Researcher: The target is a bacterial mRNA interferase, with this sequence: MNAMTIRRWSIYRANLDPVIGSEQGKSRPVLVISEDAINDLLNIVNVIPITTRKPGRRVFPNEVLIPANNFGLASESIILCHQIRTLDKQRLSSLYGAVTDSGKQVEVLDALCFQLGIDRA

The binder is a nanobody, starting from this sequence: QVQLVESGGGLVQAGGSLRLSCAASGSISRMQWAGWYRQAPGKQREVVATSYDDDFIYYADSVKGRFTISRDNDKNTVDLQMNNLKPEDTADYYCRAFIRTSSGRSLFYWGQGTQVTVSS

Predicted structure:
């Protein structure tokens, strides 16, 4: 298997198992959020799991909504910024697409700041 | 520029009540989350109550049943009703909110604080 070049803002399929309790598991789309300089240096990446939005599901300040048919995702989806993970690159497989919109990228960063309680001055 | 301004602090006897109010002003699209923190002299700042809408409310154990947080999203305010006050509630009280501005950015903001003194 040829080594993949993994880029920030790309969405890959990843196996998140094993997990326990309320941790987001299973094979699903994940958003790569670690910087590319670090992605090239280490065997790990930092990712955010993505789930399909069910009707009536609220979207909280630590989450980001992706409308259907965007970035390689067919269904309306939620980026779960409270479920950030460190994964070995071997867990990543097929590429769905990438979050190429700068406004959406800022939404993700703002949601992470909410989750971590980071004041930006 | 977004600003948070607290009001309603003051001196009150033990067992009494106060209502604190925090008003957000500026180019605000949505107050997504808000809360009250306090800092007593010589202590670290601690969370008192937080609210994401009316459905997801947190209270510190020391204030449960005595304090009530509420929001008015039309007025961009968050209030803290403080009942059965105790001397240990004496502190500077600070409003904190996560606000989406008209530019589309969402950030935390702090107020300047309001003093509450509870006498025995």
């Amino acid at each position: 298997m040829n080594a993949m070049t993994i880029r920030r803002w790309s969405i890959y399929r990843a196996n998140l198992d094993p997990v326990i309790g309320s941790e987001q598991g299973k094979s699903r789309p994940v958003l790569v959020i670690s910087e590319d300089a670090i992605n090239d240096l280490l065997n790990i990446v930092n990712v955010i799991p993505i789930t399909t939005r069910k009707p009536g599901r609220r979207v909280f300040p630590n989450e980001v909504l992706i409308p259907a048919n965007n970035f390689g995702l067919a269904s309306e989806s939620i980026i779960l910024c409270h479920q950030i993970r460190t994964l070995d690159k071997q867990r990543l497989s097929s590429l769905y697409g990438a979050v190429t919109d700068s406004g959406k990228q800022v939404e993700v960063l703002d949601a992470l700041c909410f989750q971590l309680g980071i004041d930006r001055a | 520029q977004v600003q948070l301004v607290e009001s309603g602090g003051g001196l009150v006897q033990a067992g009494g009540s106060l209502r604190l109010s925090c008003a957000a002003s500026g180019s605000i699209s949505r107050m997504q989350w808000a809360g009250w923190y306090r800092q007593a002299p010589g202590k670290q700042r601690e969370v008192v109550a937080t609210s994401y809408d009316d459905d997801f409310i947190y209270y510190a154990d020391s204030v449960k049943g005595r304090f009530t947080i509420s929001r008015d999203n039309d007025k961009n305010t968050v209030d803290l009703q403080m009942n059965n006050l105790k001397p240990e509630d004496t502190a500077d009280y600070y409003c904190r909110a996560f606000i989406r501005t008209s530019s589309g950015r969402s950030l935390f903001y702090w107020g300047q604080g309001t003093q509450v003194t509870v006498s025995s």

Where do they meet?

Modeller: All structures and binding effects here come from a model, with no experiment behind them. Numbering is sequential along each chain, not an antibody scheme.

In the binder's CDR2, Y52 and F56 rest on a target loop carrying F60 and P61, while D53 and D55 form salt bridges with target R58. Binder W33 in CDR1 joins F98 and F108 in CDR3 around target F114. CDR3 residues R96 and R105 pair with target D119 and D110 respectively, and framework W110 hydrogen-bonds to that same D119.

Researcher: What comes of Y to F at position 52, D to Y at 53 and F to H at 98?

Modeller: Predicted affinity falls, and the starting sequence remains the working design. The mutant has no reliable pose. It gives up the hydroxyl that presumably bonds to the target's V59 backbone, a charge facing R58, and a nonpolar ring against P61 and F114. Any of these could matter.

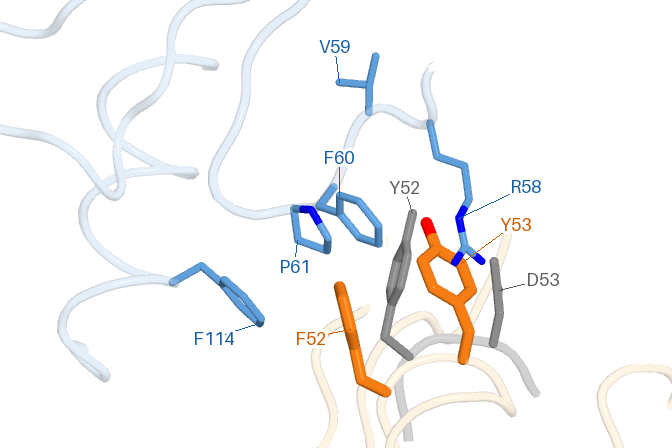
Y to F at position 52 and D to Y at 53 near target R58 to P61, with old side chains gray, new ones orange and target residues blue. The close-ups each come from a single predicted structure, whose polar contacts are dashed; only those that persist from model to model count as bonds in the text.

Researcher: And R to M at position 105 with L to Y at 107, in CDR3?

Modeller: This mutant underperforms badly in silico and cannot be placed with confidence. Binder R105 lies against target V106 and pairs with D110, whereas binder L107 only grazes target R120. Losing the salt bridge may outweigh relieving repulsion from R120, though the edits are not separated.

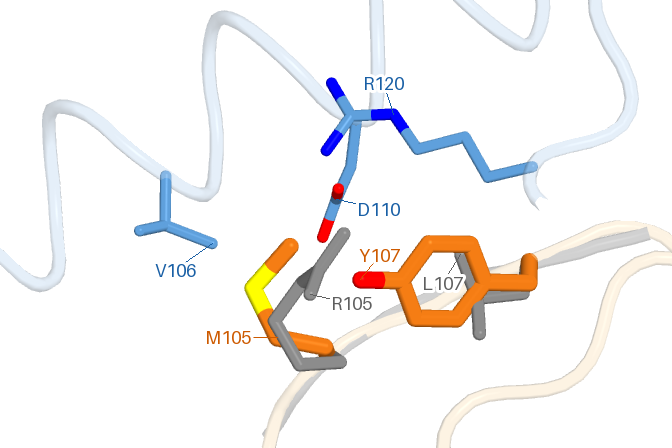
R to M at position 105 and L to Y at 107, overlaid on the earlier pose beside target V106, D110 and R120.

Researcher: What about R to G at position 96?

Modeller: Binding becomes far less likely, by the model, and the pose is uncertain. Glycine can replace neither arginine's salt bridge to target D119 nor its hydrogen bond to the G117 backbone, which probably explains the drop.

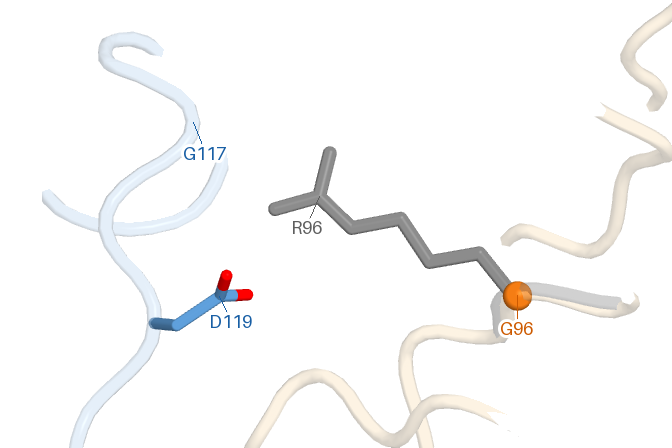
R to G at position 96, beside target G117 and D119.

Researcher: And F to G at position 56?

Modeller: Predicted affinity is essentially unchanged, so F56 stays. The ring's contact with target F60 disappears without a steady replacement, suggesting that it contributes little.

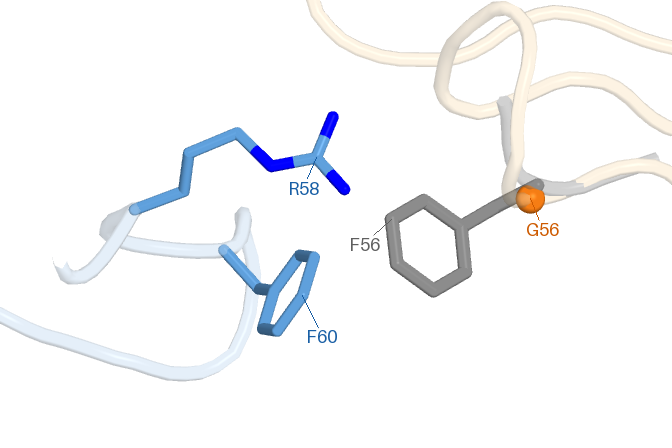
F to G at position 56, beside target R58 and F60.

Researcher: What does S to R at position 106 do?

Modeller: It is predicted to stabilize the complex and enters the working design. This CDR3 residue keeps its backbone hydrogen bond and packing with target D110, and adds hydrogen bonds to the target backbone at P61 and E107. Arginine's long side chain plausibly reaches carbonyls that serine cannot.

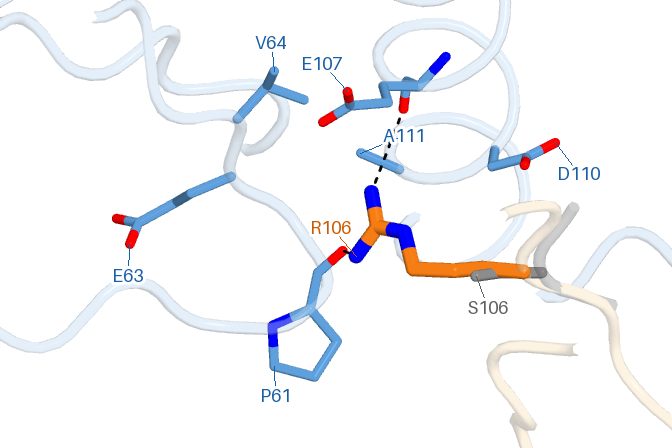
S to R at position 106, among target P61, E107 and D110.

Researcher: How about F to Y at position 108?

Modeller: Predicted affinity falls sharply, so F108 stays. Its ring lies against target F114 and G117. Tyrosine adds only a hydroxyl, and without a trustworthy pose the contacts do not explain the loss.

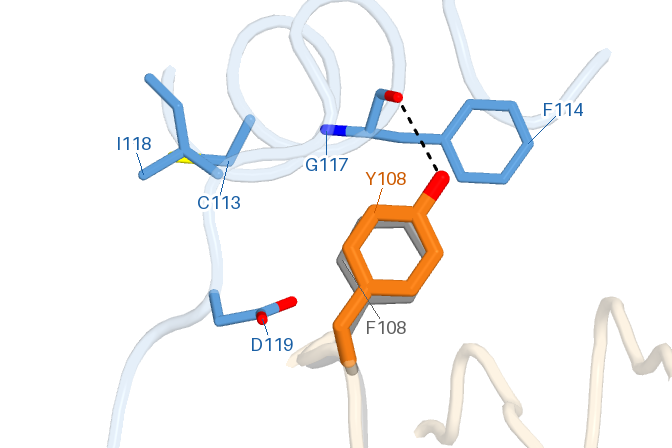
F to Y at position 108, beside target F114 and G117.

Researcher: And Q to L at position 32 with Y to I at 52?

Modeller: The pair outperforms the working design in silico, and both edits carry forward. Binder residue 32, in CDR1, only brushes target P61 before and after. Binder I52 keeps contact with target P61 but not F60, and binder R106 loses its bond to P61. These contacts offer no clear reason for the gain.

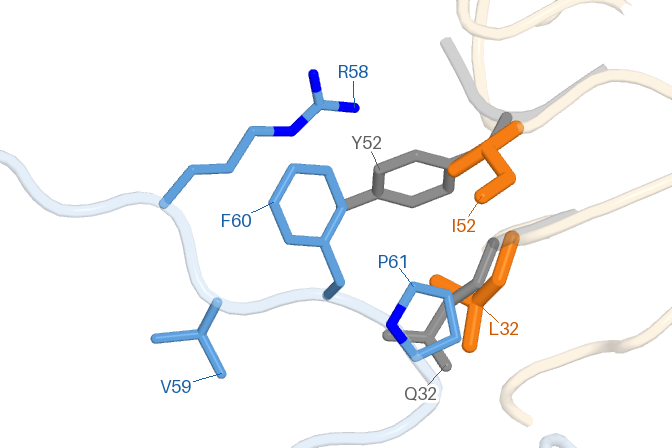
Q to L at position 32 and Y to I at 52, near target F60 and P61.

Researcher: What about F to Y at position 98 with F to L at 108?

Modeller: The model makes this mutant much less likely to bind and finds no convincing pose. Both original rings touch target F114. Adding polarity to one or replacing the other with a branched side chain could disturb that aromatic cluster.

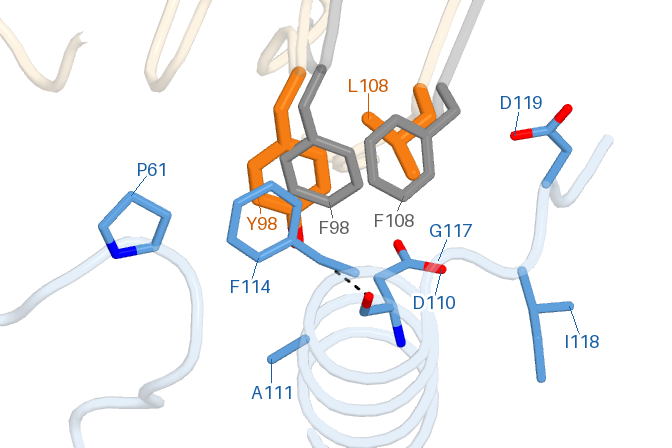
F to Y at position 98 and F to L at 108, near target P61, F114 and G117.

Researcher: And D to E at position 55, F to Q at 56 and F to Q at 108?

Modeller: Together they are predicted to destabilize the complex severely, leaving its geometry unresolved. The acid facing target R58 lengthens, and polar amides replace the rings against target R58 and F60 and against F114, G117 and D119. Since position 56 tolerates glycine, 108 is a likelier cause, though not an isolated one.

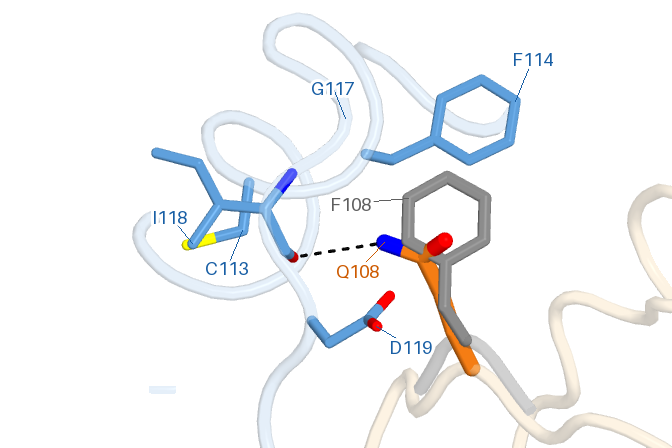
F to Q at position 108, beside target F114, G117 and D119.

Researcher: What does F to Y at position 108 do now that L32 and I52 are present?

Modeller: It performs about level with the working design in silico and is not adopted. Tyrosine still lies against target F114 and G117, trading contact with D119 for a hydrogen bond to the F114 backbone. Its earlier penalty apparently depends on the rest of the binder.

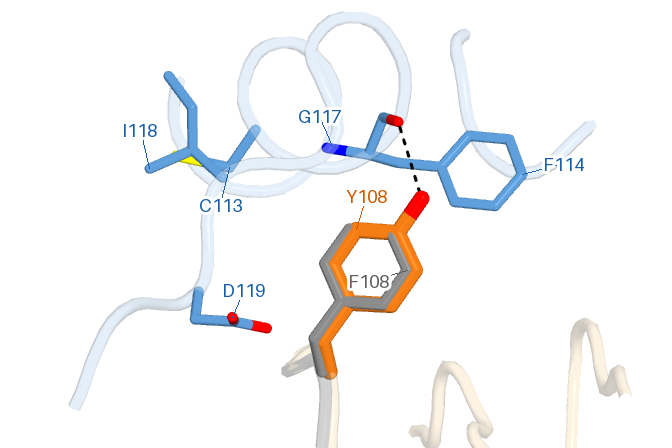
F to Y at position 108, with target F114, G117 and D119.

Researcher: Suppose F to Y at position 108 comes with I to L at 52 and F to L at 56?

Modeller: Predicted affinity rises, and all three join the working design. Binder Y108 again bonds to the target's F114 backbone, binder L52 covers both target F60 and P61, and binder L56 only skims target R58 and F60. Binder R106 regains its bond to P61. A better fit along that loop may help, but the credit belongs to the combination.

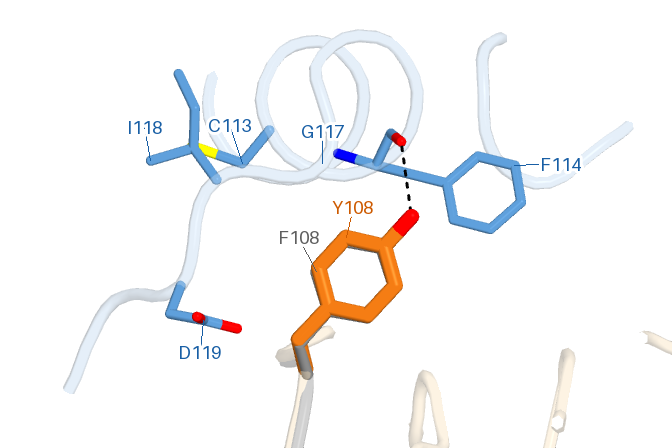
F to Y at position 108, near target F114 and G117.

Researcher: What about D to N at position 53 with Y to A at 108?

Modeller: The mutant underperforms by a wide margin in silico, with no dependable pose. Asparagine lacks the charge that pairs with target R58, and alanine lacks the ring and hydroxyl that engage F114. Either loss could contribute.

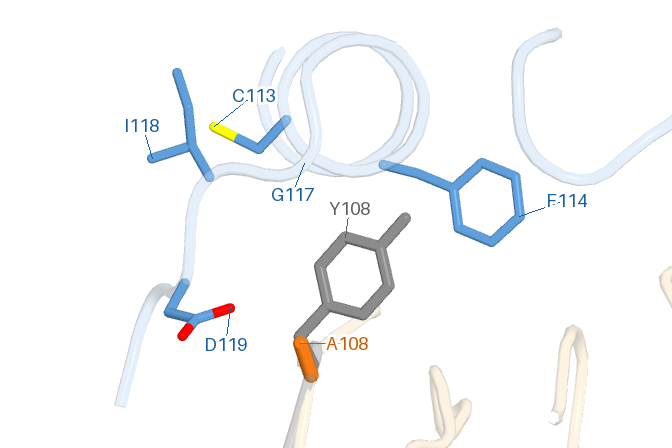
Y to A at position 108, beside target F114 and G117.

Researcher: And Y to N at position 108 alone?

Modeller: Predicted affinity drops steeply. Asparagine makes only glancing contact with target F114 and I118 to R120, losing tyrosine's packing and hydrogen bond. A new bond from binder R106 to the target's E63 backbone does not compensate, suggesting that position 108 needs a broad ring.

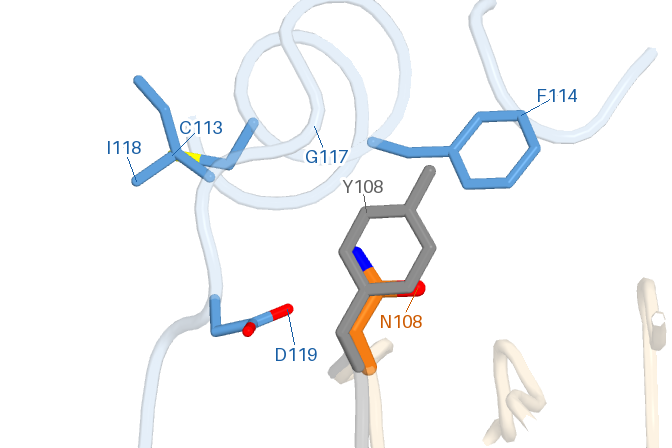
Y to N at position 108, beside target F114, I118 and D119.

Researcher: How does R to W at position 96 fare?

Modeller: It is far less likely to bind, by the model, and its placement is unclear. Tryptophan has bulk but no charge for target D119. Taken with glycine, this points to a need for arginine's charge and its reach to the target's G117 backbone.

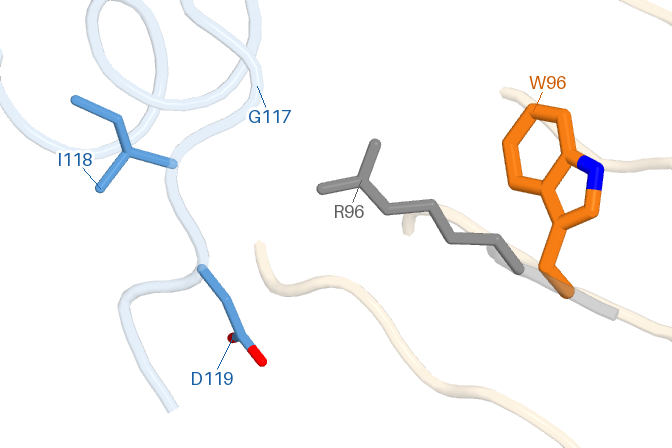
R to W at position 96, beside target G117 to D119.

Researcher: And L to F at position 52, L to V at 56 and Y to F at 108?

Modeller: These are predicted to destabilize the complex. All three positions touch the same target residues as before, but two hydrogen bonds to the target backbone vanish: binder 108 to F114 and binder R106 to P61. Their loss may explain the decline.

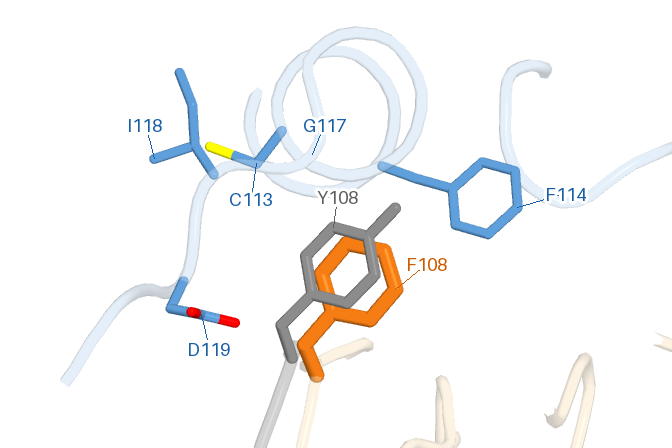
Y to F at position 108, beside target F114 and G117.

Researcher: What about R to S at position 106?

Modeller: Predicted affinity falls, so arginine stays. Serine retains the backbone bond to target D110 but loses the packing there and the bonds to P61 and E107. Binder L32 settles against target P61, apparently too little to compensate.

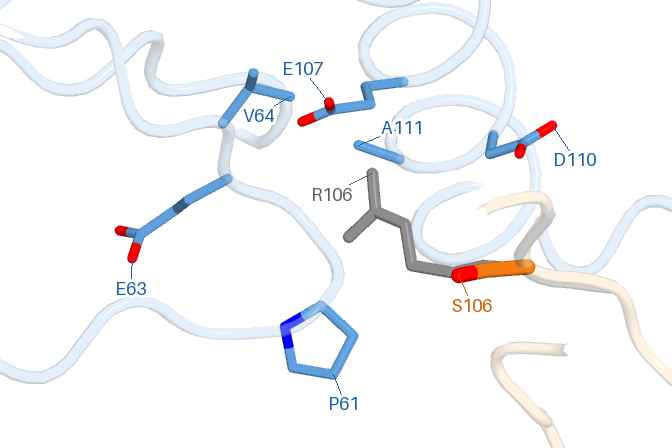
R to S at position 106, among target P61, E107 and D110.

Researcher: And L to I at position 52 with D to L at 53?

Modeller: This mutant underperforms in silico. Binder I52 loses target F60, while binder L53 exchanges the salt bridge to target R58 for contact with F60 and P61. Binder L32 and L56 also gain packing, and R106 shifts a bond from target P61 to E63. Added nonpolar contact seems not to repay the losses.

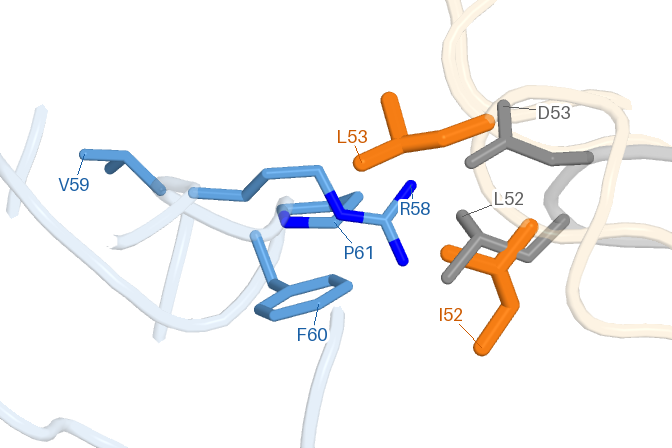
L to I at position 52 and D to L at 53, near target R58 to P61.

Researcher: What comes of L to Y at position 52, R to S at 106 and Y to F at 108?

Modeller: Predicted affinity falls a long way. These starting residues preserve the packing, but the side-chain bonds to the target backbone at P61, E107 and F114 are gone. The drop exceeds that for serine alone, suggesting that position 52, 108 or both also matter.

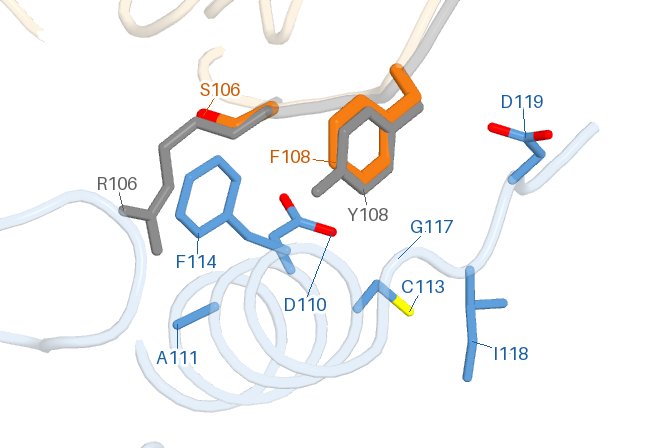
R to S at position 106 and Y to F at 108, near target D110, F114 and G117.

Researcher: Which design comes out best overall?

Modeller: The working design with L32, L52, L56, R106 and Y108 far outperforms the start in silico, with moderate confidence in its predicted interface. Its sequence is: QVQLVESGGGLVQAGGSLRLSCAASGSISRMLWAGWYRQAPGKQREVVATSLDDDLIYYADSVKGRFTISRDNDKNTVDLQMNNLKPEDTADYYCRAFIRTSSGRRLYYWGQGTQVTVSS

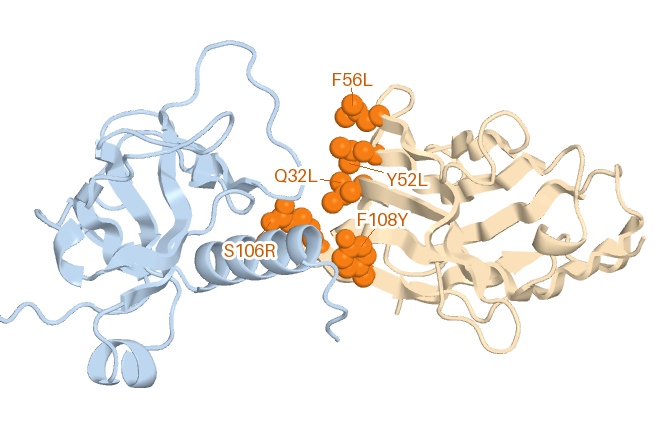
The final complex, with the target pale blue, the binder pale orange and side chains that differ from the start as orange spheres.

Researcher: What does this target want from a binder?

Modeller: The predictions favor an aromatic cluster around target F114, supplied by binder W33, F98 and Y108, flanked by complementary charges: binder R96 for target D119, binder R105 for target D110, and binder D53 for target R58. Of those charges, only R96 is tested alone, and binder W33 and W110 are never varied.

They also favor arginine at binder position 106 for reaching the target backbone and, in combination, leucine at 52 against target F60 and P61. Position 56 appears permissive. Avoid removing the paired charges or putting a nonaromatic residue at 108, and judge tyrosine against phenylalanine there in the context of the whole binder.